# Nanobody substitutions against the acetyltransferase NatA

The target is the eukaryotic N-terminal acetyltransferase NatA, possibly only one domain of it. The site is a largely helical surface of aromatic, aliphatic and charged side chains.

Target sequence: MNIRNARPEDLMNMQHCNLLCLPENYQMKYYFYHGLSWPQLSYIAEDENGKIVGYVLAKMEEDPDDVPHGHITSLAVKRSHRRLGLAQKLMDQASRAMIENFNAKYVSLHVRKRCPSTMQMGRMPMP

Starting nanobody: QVQLQESGGGLVQPGGSLRLSCAASGLTISDANGSWYRQAPGKERELVATTYGKSDYIQYADSVKGRFTISRDNAKNTVSLQMNSLKPEDTAVYYCNLWTVKRGKLLDYWGQGTQVTVSS

Structure prediction before any mutation:
């Protein structure tokens, strides 16, 4: 199991992974926007064959009345690889990257998913 | 409040050129992404090109690569599409789309469309 930074060629496979969890998916431009605008903040989990089994898609938010903060836009782990702590590992990696690259003070997330691990909007303390 | 004004469409002969322009108000394009779509009669709307606000990466449909150039001018708050070596199959209504994502929500604005006709 390997967690690494997402590359542009991974973005199509991230969308495909999300299709397995959701009936409707965002257009590829949505994935490219996040991955190209904040290349430091998106991560994938791969199995031993290099197949994507999970991902995190994140961005920095620009609110003039708030401290620097990030947002986890999408987080998915394939059903076959759940309950292995991958979702938490992916979130932790993105959160560390937000601190290190953008001086983030907190992370918010609002994930509307049909998968069992759907999370509601909230703030997460930074590690 | 957000308004998009498209211009530059028209009738042109094959091999000719047109430049489409999309001027925005109520939205700063440096914080947004710009796309051009087109729709020919009886066909589904298709993506032509995308420019991103926070990256210099540019996407084109395969059918227009090498002939079309998307660009942005942050000072004029415009996104443009330079169309060279035009073919009859480029005939369509072209739509400007300005979009961004805020807290997981797509914010999405469309122009009214401008007709491009490539005909002898």
């Amino acid at each position: 199991m390997n967690i690494r930074n997402a590359r542009p060629e991974d973005l199509m496979n991230m969308q495909h992974c999300n299709l397995l969890c959701l009936p409707e998916n965002y257009q590829m431009k949505y994935y490219f926007y996040h991955g190209l605008s904040w290349p430091q903040l998106s991560y994938i989990a791969e199995d031993e064959n290099g197949k994507i089994v999970g991902y995190v898609l994140a961005k920095m938010e620009e609110d003039p009345d708030d401290v620097p903060h990030g947002h986890i836009t999408s987080l998915a782990v394939k059903r076959s690889h759940r309950r292995l702590g991958l979702a938490q590992k992916l979130m932790d990696q993105a959160s560390r990257a937000m601190i290190e690259n953008f001086n983030a003070k907190y992370v918010s997330l609002h994930v509307r998913k049909r998968c069992p691990s759907t999370m509601q909007m909230g703030r997460m303390p930074m590690p | 409040q957000v308004q998009l004004q498209e211009s530059g469409g028209g009738l042109v002969q094959p091999g000719g050129s047109l430049r489409l322009s999309c001027a925005a108000s109520g939205l700063t394009i440096s914080d947004a992404n710009g796309s051009w779509y087109r729709q020919a009669p009886g066909k589904e709307r298709e993506l032509v090109a995308t420019t991103y606000g926070k990256s210099d990466y540019i996407q084109y449909a395969d059918s227009v690569k090498g002939r079309f150039t998307i660009s942005r001018d942050n000072a004029k708050n415009t996104v443009s599409l330079q169309m060279n070596s035009l073919k009859p199959e480029d005939t369509a209504v072209y739509y400007c789309n300005l979009w961004t994502v805020k807290r997981g929500k797509l914010l999405d604005y469309w122009g009214q469309g401008t007709q491009v006709t490539v005909s002898s």

Every structure and binding effect here is computed, not measured. Numbering runs sequentially along each chain, without an antibody scheme. Each step alters the baseline, the best binder so far, which initially has no reliable modelled pose.

## The CDR3 loop

Step 1. With valine 101 to isoleucine and glycine 104 to aspartate in CDR3, would the binder hold the target more firmly?

Prediction: Yes, more firmly. A pose emerges, with Ile101 against the target's Tyr26, Tyr30 and Tyr33, a suitable setting for a larger hydrophobic side chain. Asp104 makes a backbone hydrogen bond to Tyr26 and another hydrogen bond to the target's His110. Either substitution could be responsible, and both enter the baseline.

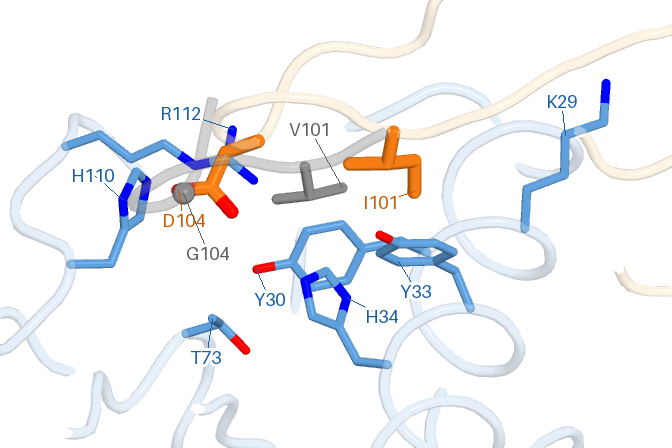
Valine 101 to isoleucine and glycine 104 to aspartate, with old side chains gray, new ones orange, and target residues including Tyr30, Tyr33 and His110 blue. Dashes in these pictures mark polar contacts in a single prediction; only those that persist from model to model count as bonds in the text.

Step 2. What is the verdict on leucine 106 to tyrosine in CDR3?

Prediction: Detrimental. Leu106 rests on the target's Tyr26. Tyrosine keeps that contact and adds packing and a hydrogen bond with the target's Lys29, which the binder's Tyr37 now meets too. However, the binder's Asp104 loses its backbone bond to Tyr26, perhaps because the bulkier ring displaces the loop. Leucine stays.

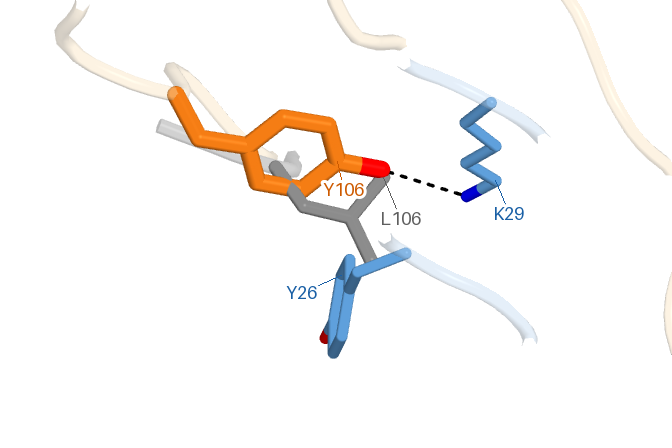
Leucine 106 to tyrosine, beside the target's Tyr26 and Lys29.

Step 3. Say we introduce aspartate 104 to glutamate and aspartate 108 to phenylalanine in CDR3. Gain, loss or no real change?

Prediction: A large loss. No reliable pose remains. Glutamate lengthens the residue that bonds to the target's Tyr26 and His110, while phenylalanine cannot replace Asp108's salt bridge to the target's Lys29. Either could do the damage, and neither is kept.

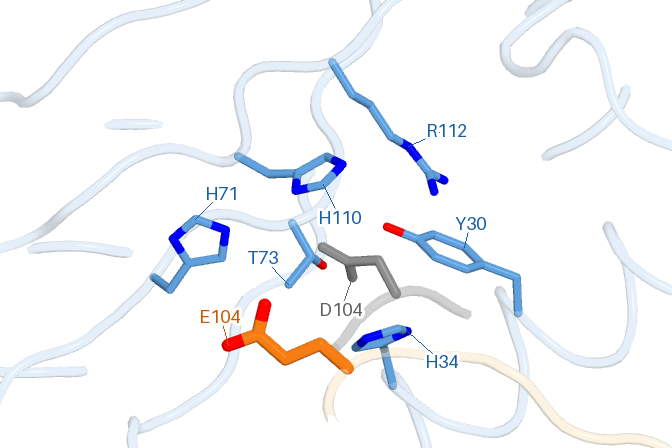
Aspartate 104 to glutamate, laid onto the earlier pose near the target's His110 and Arg112.

Step 4. Would isoleucine 101 to serine in CDR3 tighten the binder's grip?

Prediction: No, it loosens it greatly. The model can no longer place the binder with confidence. Small, polar serine probably cannot fill the space among the target's Tyr26, Tyr30 and Tyr33, so isoleucine stays.

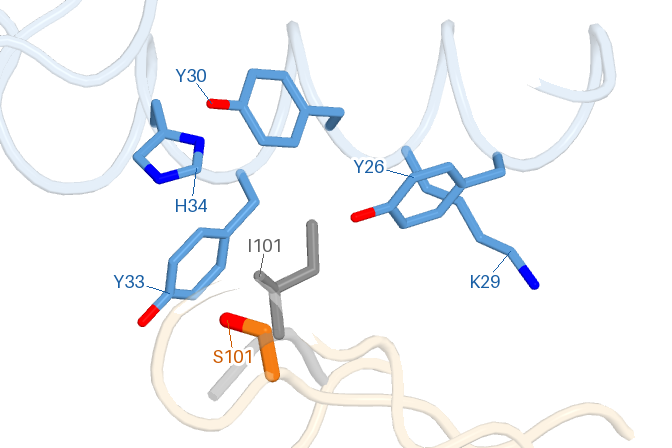
Isoleucine 101 to serine, laid onto the earlier pose among the target's Tyr26, Tyr30 and Tyr33.

## CDR2 and its neighbouring loops

Step 5. What is the verdict on glycine 53 to proline in CDR2?

Prediction: Beneficial. Neither residue touches the target consistently, although the binder's Leu106 gains a backbone hydrogen bond to the target's Tyr26. Proline may stiffen CDR2 in a useful shape, but the local contacts do not explain the result. Pro53 joins the baseline.

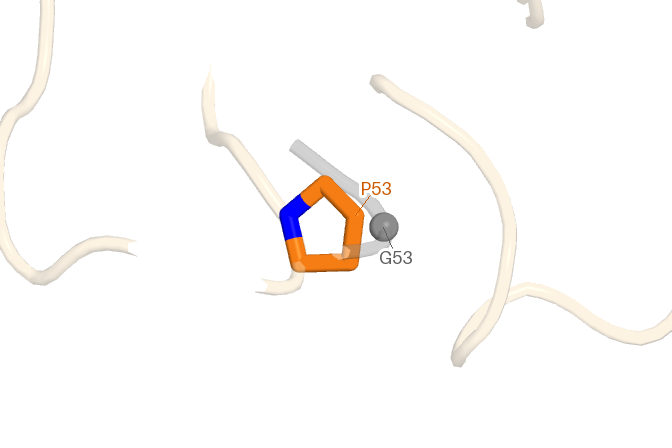
Glycine 53 to proline, with no target residue close enough to draw.

Step 6. Suppose we try leucine 106 to tyrosine again, now with Pro53 present. Gain, loss or little change?

Prediction: A large loss. Leu106 has that backbone bond and packs against the target's Tyr26 and Lys29, whereas tyrosine leaves no dependable pose. The ring again seems a poor fit, and leucine stays.

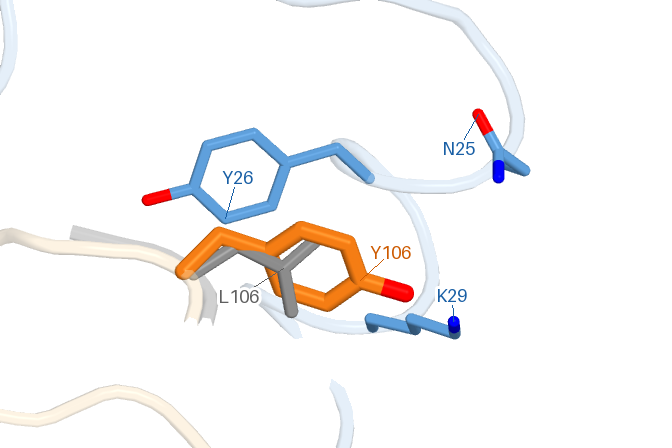
Leucine 106 to tyrosine, laid onto the earlier pose beside the target's Tyr26 and Lys29.

Step 7. Would lysine 54 to phenylalanine in CDR2 make the binder hold on more firmly?

Prediction: No, much less firmly. Lys54 lies against the target's Ser37, and exchanging its flexible, charged chain for a rigid ring leaves the pose uncertain. That single contact does little to explain why. The baseline is unchanged.

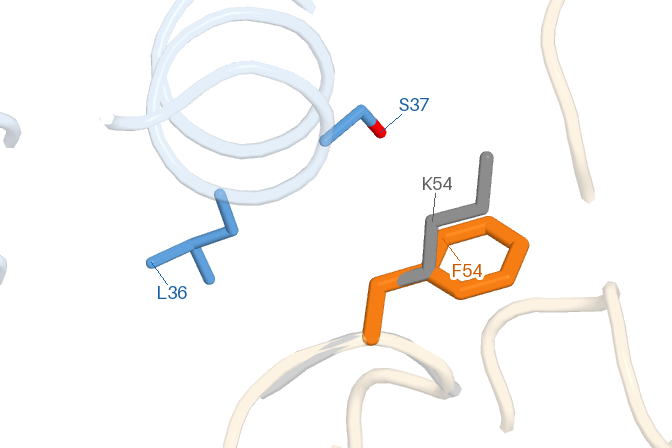
Lysine 54 to phenylalanine, laid onto the earlier pose near the target's Leu36 and Ser37.

Step 8. What is the verdict on serine 55 to glycine in CDR2?

Prediction: Strongly detrimental. Ser55 sits against the target's Leu36, and with glycine the binder finds no settled position. Removing the side chain may both cost packing and loosen the loop. Serine stays.

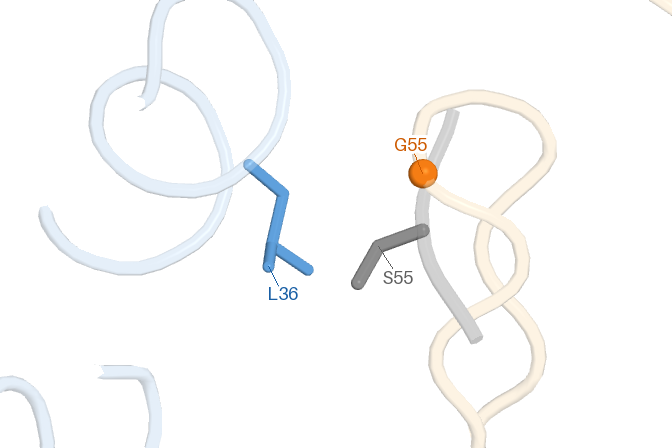
Serine 55 to glycine, beside the target's Leu36.

Step 9. Say we combine asparagine 33 to alanine in CDR1, lysine 54 to phenylalanine in CDR2 and arginine 103 to glycine in CDR3. Does binding gain, lose or hold steady?

Prediction: A gain. The pose shifts, and Phe54 reaches beyond the target's Ser37 to Trp38 and Glu62, giving its ring more surface to cover. The binder's residue 33 only grazes the target's Tyr33 before and after, and residue 103 has no lasting contact in either form.

The binder's Asp31, Tyr52 and Pro53 gain contacts with Tyr33, while its Ser55 leaves the target's Leu36 and its Tyr57 and Gln59 leave Phe32. Since Phe54 alone fares badly, one or both smaller residues apparently help it fit. All three enter the baseline.

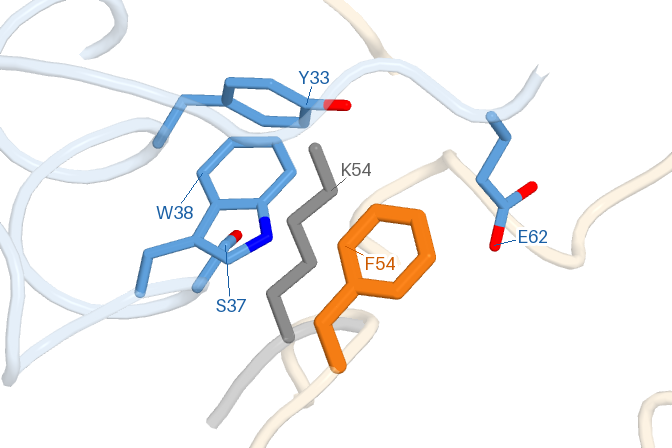
Lysine 54 to phenylalanine near the target's Ser37, Trp38 and Glu62, with the old binder laid onto the new pose.

## Around the target's Tyr26 and Tyr33

Step 10. Would lysine 105 to arginine in CDR3 strengthen the hold?

Prediction: No, it is about as firm as before. Lys105 only brushes the target's Tyr26, and Arg105 makes a backbone hydrogen bond to it. The charge is conserved and the bond brings no clear benefit, so lysine stays.

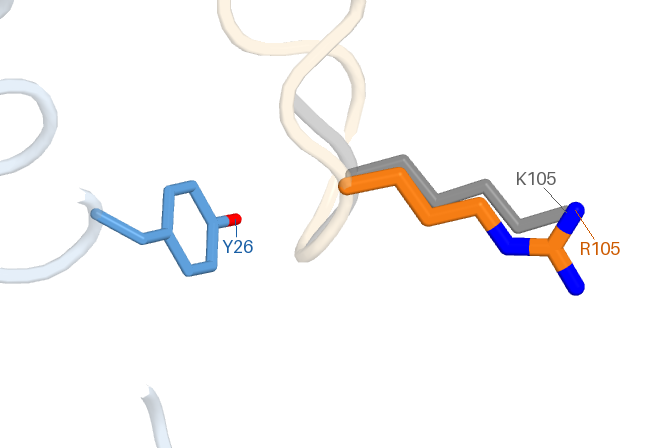
Lysine 105 to arginine, beside the target's Tyr26.

Step 11. What is the verdict on aspartate 31 to histidine in CDR1, tyrosine 57 to histidine in CDR2 and glycine 103 to alanine in CDR3?

Prediction: Neutral. His31 keeps the backbone bond to the target's Tyr33 and adds packing and a hydrogen bond with Glu62. The smaller His57 retains the target's Leu36 but loses Pro8. Residue 103 still has no steady partner, and Asp104 regains its bond to the target's His110. Gains and losses may cancel, and none of the substitutions is kept.

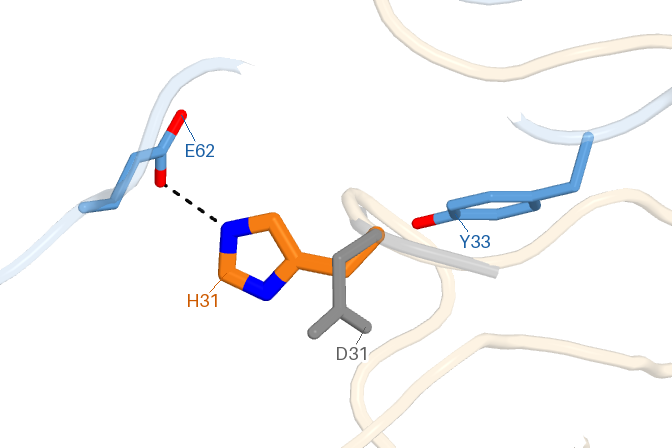
Aspartate 31 to histidine, beside the target's Tyr33 and Glu62.

## The face from the target's Lys29 to Trp38

Step 12. Suppose we make tyrosine 52 to isoleucine and phenylalanine 54 to asparagine in CDR2. Gain, loss or no real change?

Prediction: A large loss. Tyr52 spans the target's Phe32, Tyr33 and Leu36, but isoleucine reaches only Leu36. Asn54 gives up Trp38 and Glu62 and merely skims Leu36 and Ser37. The binder's Pro53 and Ser55 also lose packing. The two broad rings probably supply coverage that smaller residues cannot, though their shares are unknown. Both rings stay.

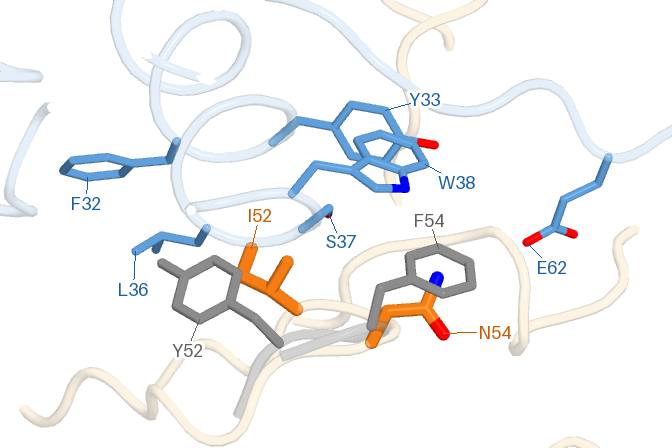
Tyrosine 52 to isoleucine and phenylalanine 54 to asparagine, near the target's Phe32, Tyr33, Leu36 and Trp38.

Step 13. With tyrosine 52 to lysine in CDR2 and tryptophan 99 to alanine in CDR3, would the binder hold more firmly?

Prediction: No, far less firmly. No credible pose survives. Lysine brings charge to Tyr52's largely hydrophobic patch, and alanine removes the ring lying on the target's Lys29 and Tyr33. Either could be responsible, and both are discarded.

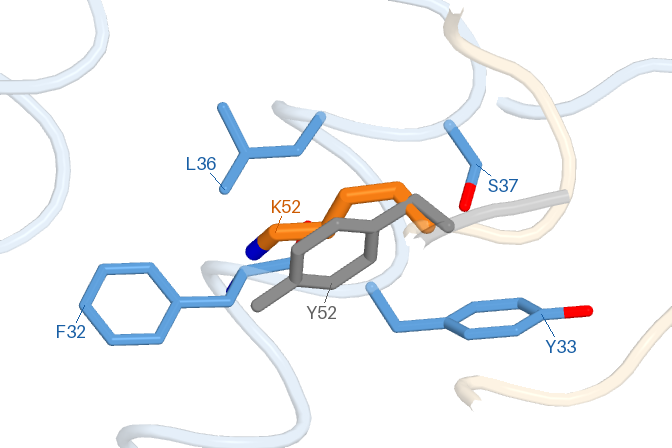
Tyrosine 52 to lysine, laid onto the earlier pose near the target's Phe32, Tyr33 and Leu36.

Step 14. What is the verdict on tyrosine 57 to threonine in CDR2, with leucine 106 to lysine and aspartate 108 to tyrosine in CDR3?

Prediction: Strongly detrimental. The placement becomes unreliable. Threonine removes a ring that covers the target's Pro8 and Leu36. Lysine replaces leucine's packing on Tyr26 and Lys29 with a positive charge, just as Asp108's salt bridge to Lys29 disappears. Repulsion is plausible, but no cause is isolated. The baseline stands.

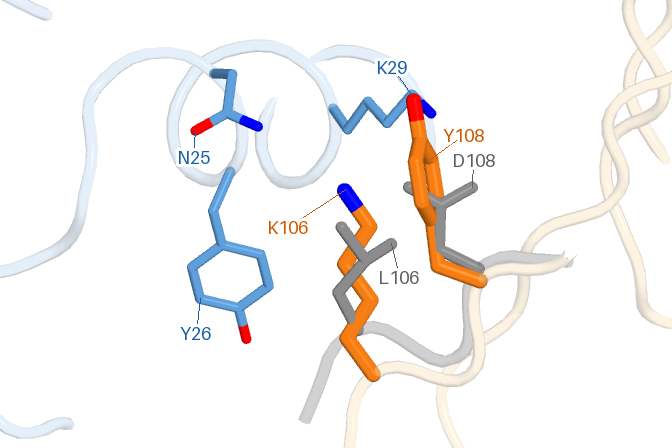
Leucine 106 to lysine and aspartate 108 to tyrosine, laid onto the earlier pose near the target's Tyr26 and Lys29.

Step 15. Say we introduce phenylalanine 54 to glutamate in CDR2 and asparagine 97 to arginine in CDR3. Gain, loss or much the same?

Prediction: A loss. The binder takes a different pose. Glu54 keeps none of phenylalanine's contacts, and Arg97 trades a hydrogen bond with the target's Lys29 for glancing contact with Pro8, Glu9 and Phe32. Each may be repelled by a like charge, the target's Glu62 and Lys29 respectively. Neither is kept.

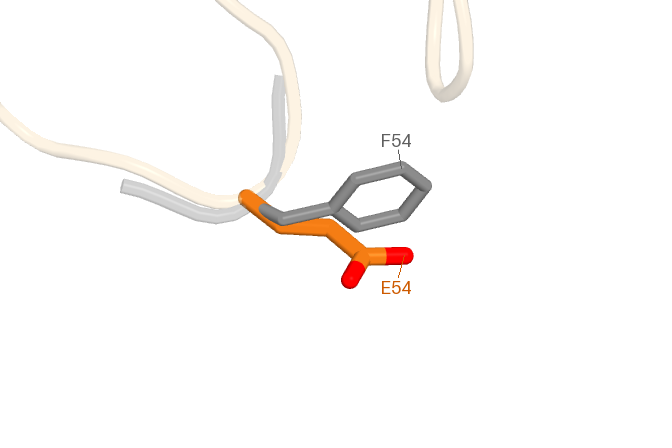
Phenylalanine 54 to glutamate, with the old binder laid onto the new pose and no target residue close enough to draw.

## The whole interface

The best design comes from step 9 and carries Ala33, Pro53, Phe54, Ile101, Gly103 and Asp104. It is predicted to bind far better than the start, with moderate confidence in its interface.

Final nanobody: QVQLQESGGGLVQPGGSLRLSCAASGLTISDAAGSWYRQAPGKERELVATTYPFSDYIQYADSVKGRFTISRDNAKNTVSLQMNSLKPEDTAVYYCNLWTIKGDKLLDYWGQGTQVTVSS

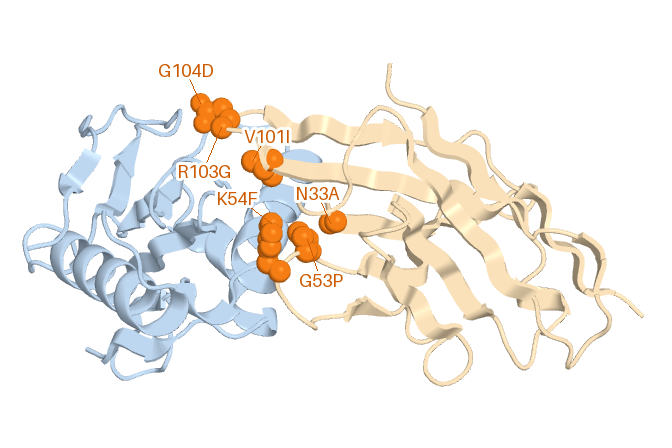
The final complex, with the target pale blue, the binder pale orange and side chains that differ from the start as orange spheres.

In CDR3, the predictions favor hydrophobic Ile101 among the target's tyrosines, with Trp99 and Leu106 packing on Lys29 and the nearby rings. They also favor complementary polar groups: Asp108 and Asn97 for the target's Lys29, and Asp104, which finally pairs with the target's Arg112.

In CDR2, they favor proline at 53, serine at 55 and an aromatic Tyr52 across the target's Phe32, Tyr33 and Leu36. Phe54 suits the target's Trp38, but helps only in the company of Ala33 and Gly103 among the variants tried.

They argue against serine at 101, tyrosine at 106, glycine at 55, and combinations that strip aromatic packing or remove Lys29's partners. Extra hydrogen bonds alone do not promise stronger predicted binding.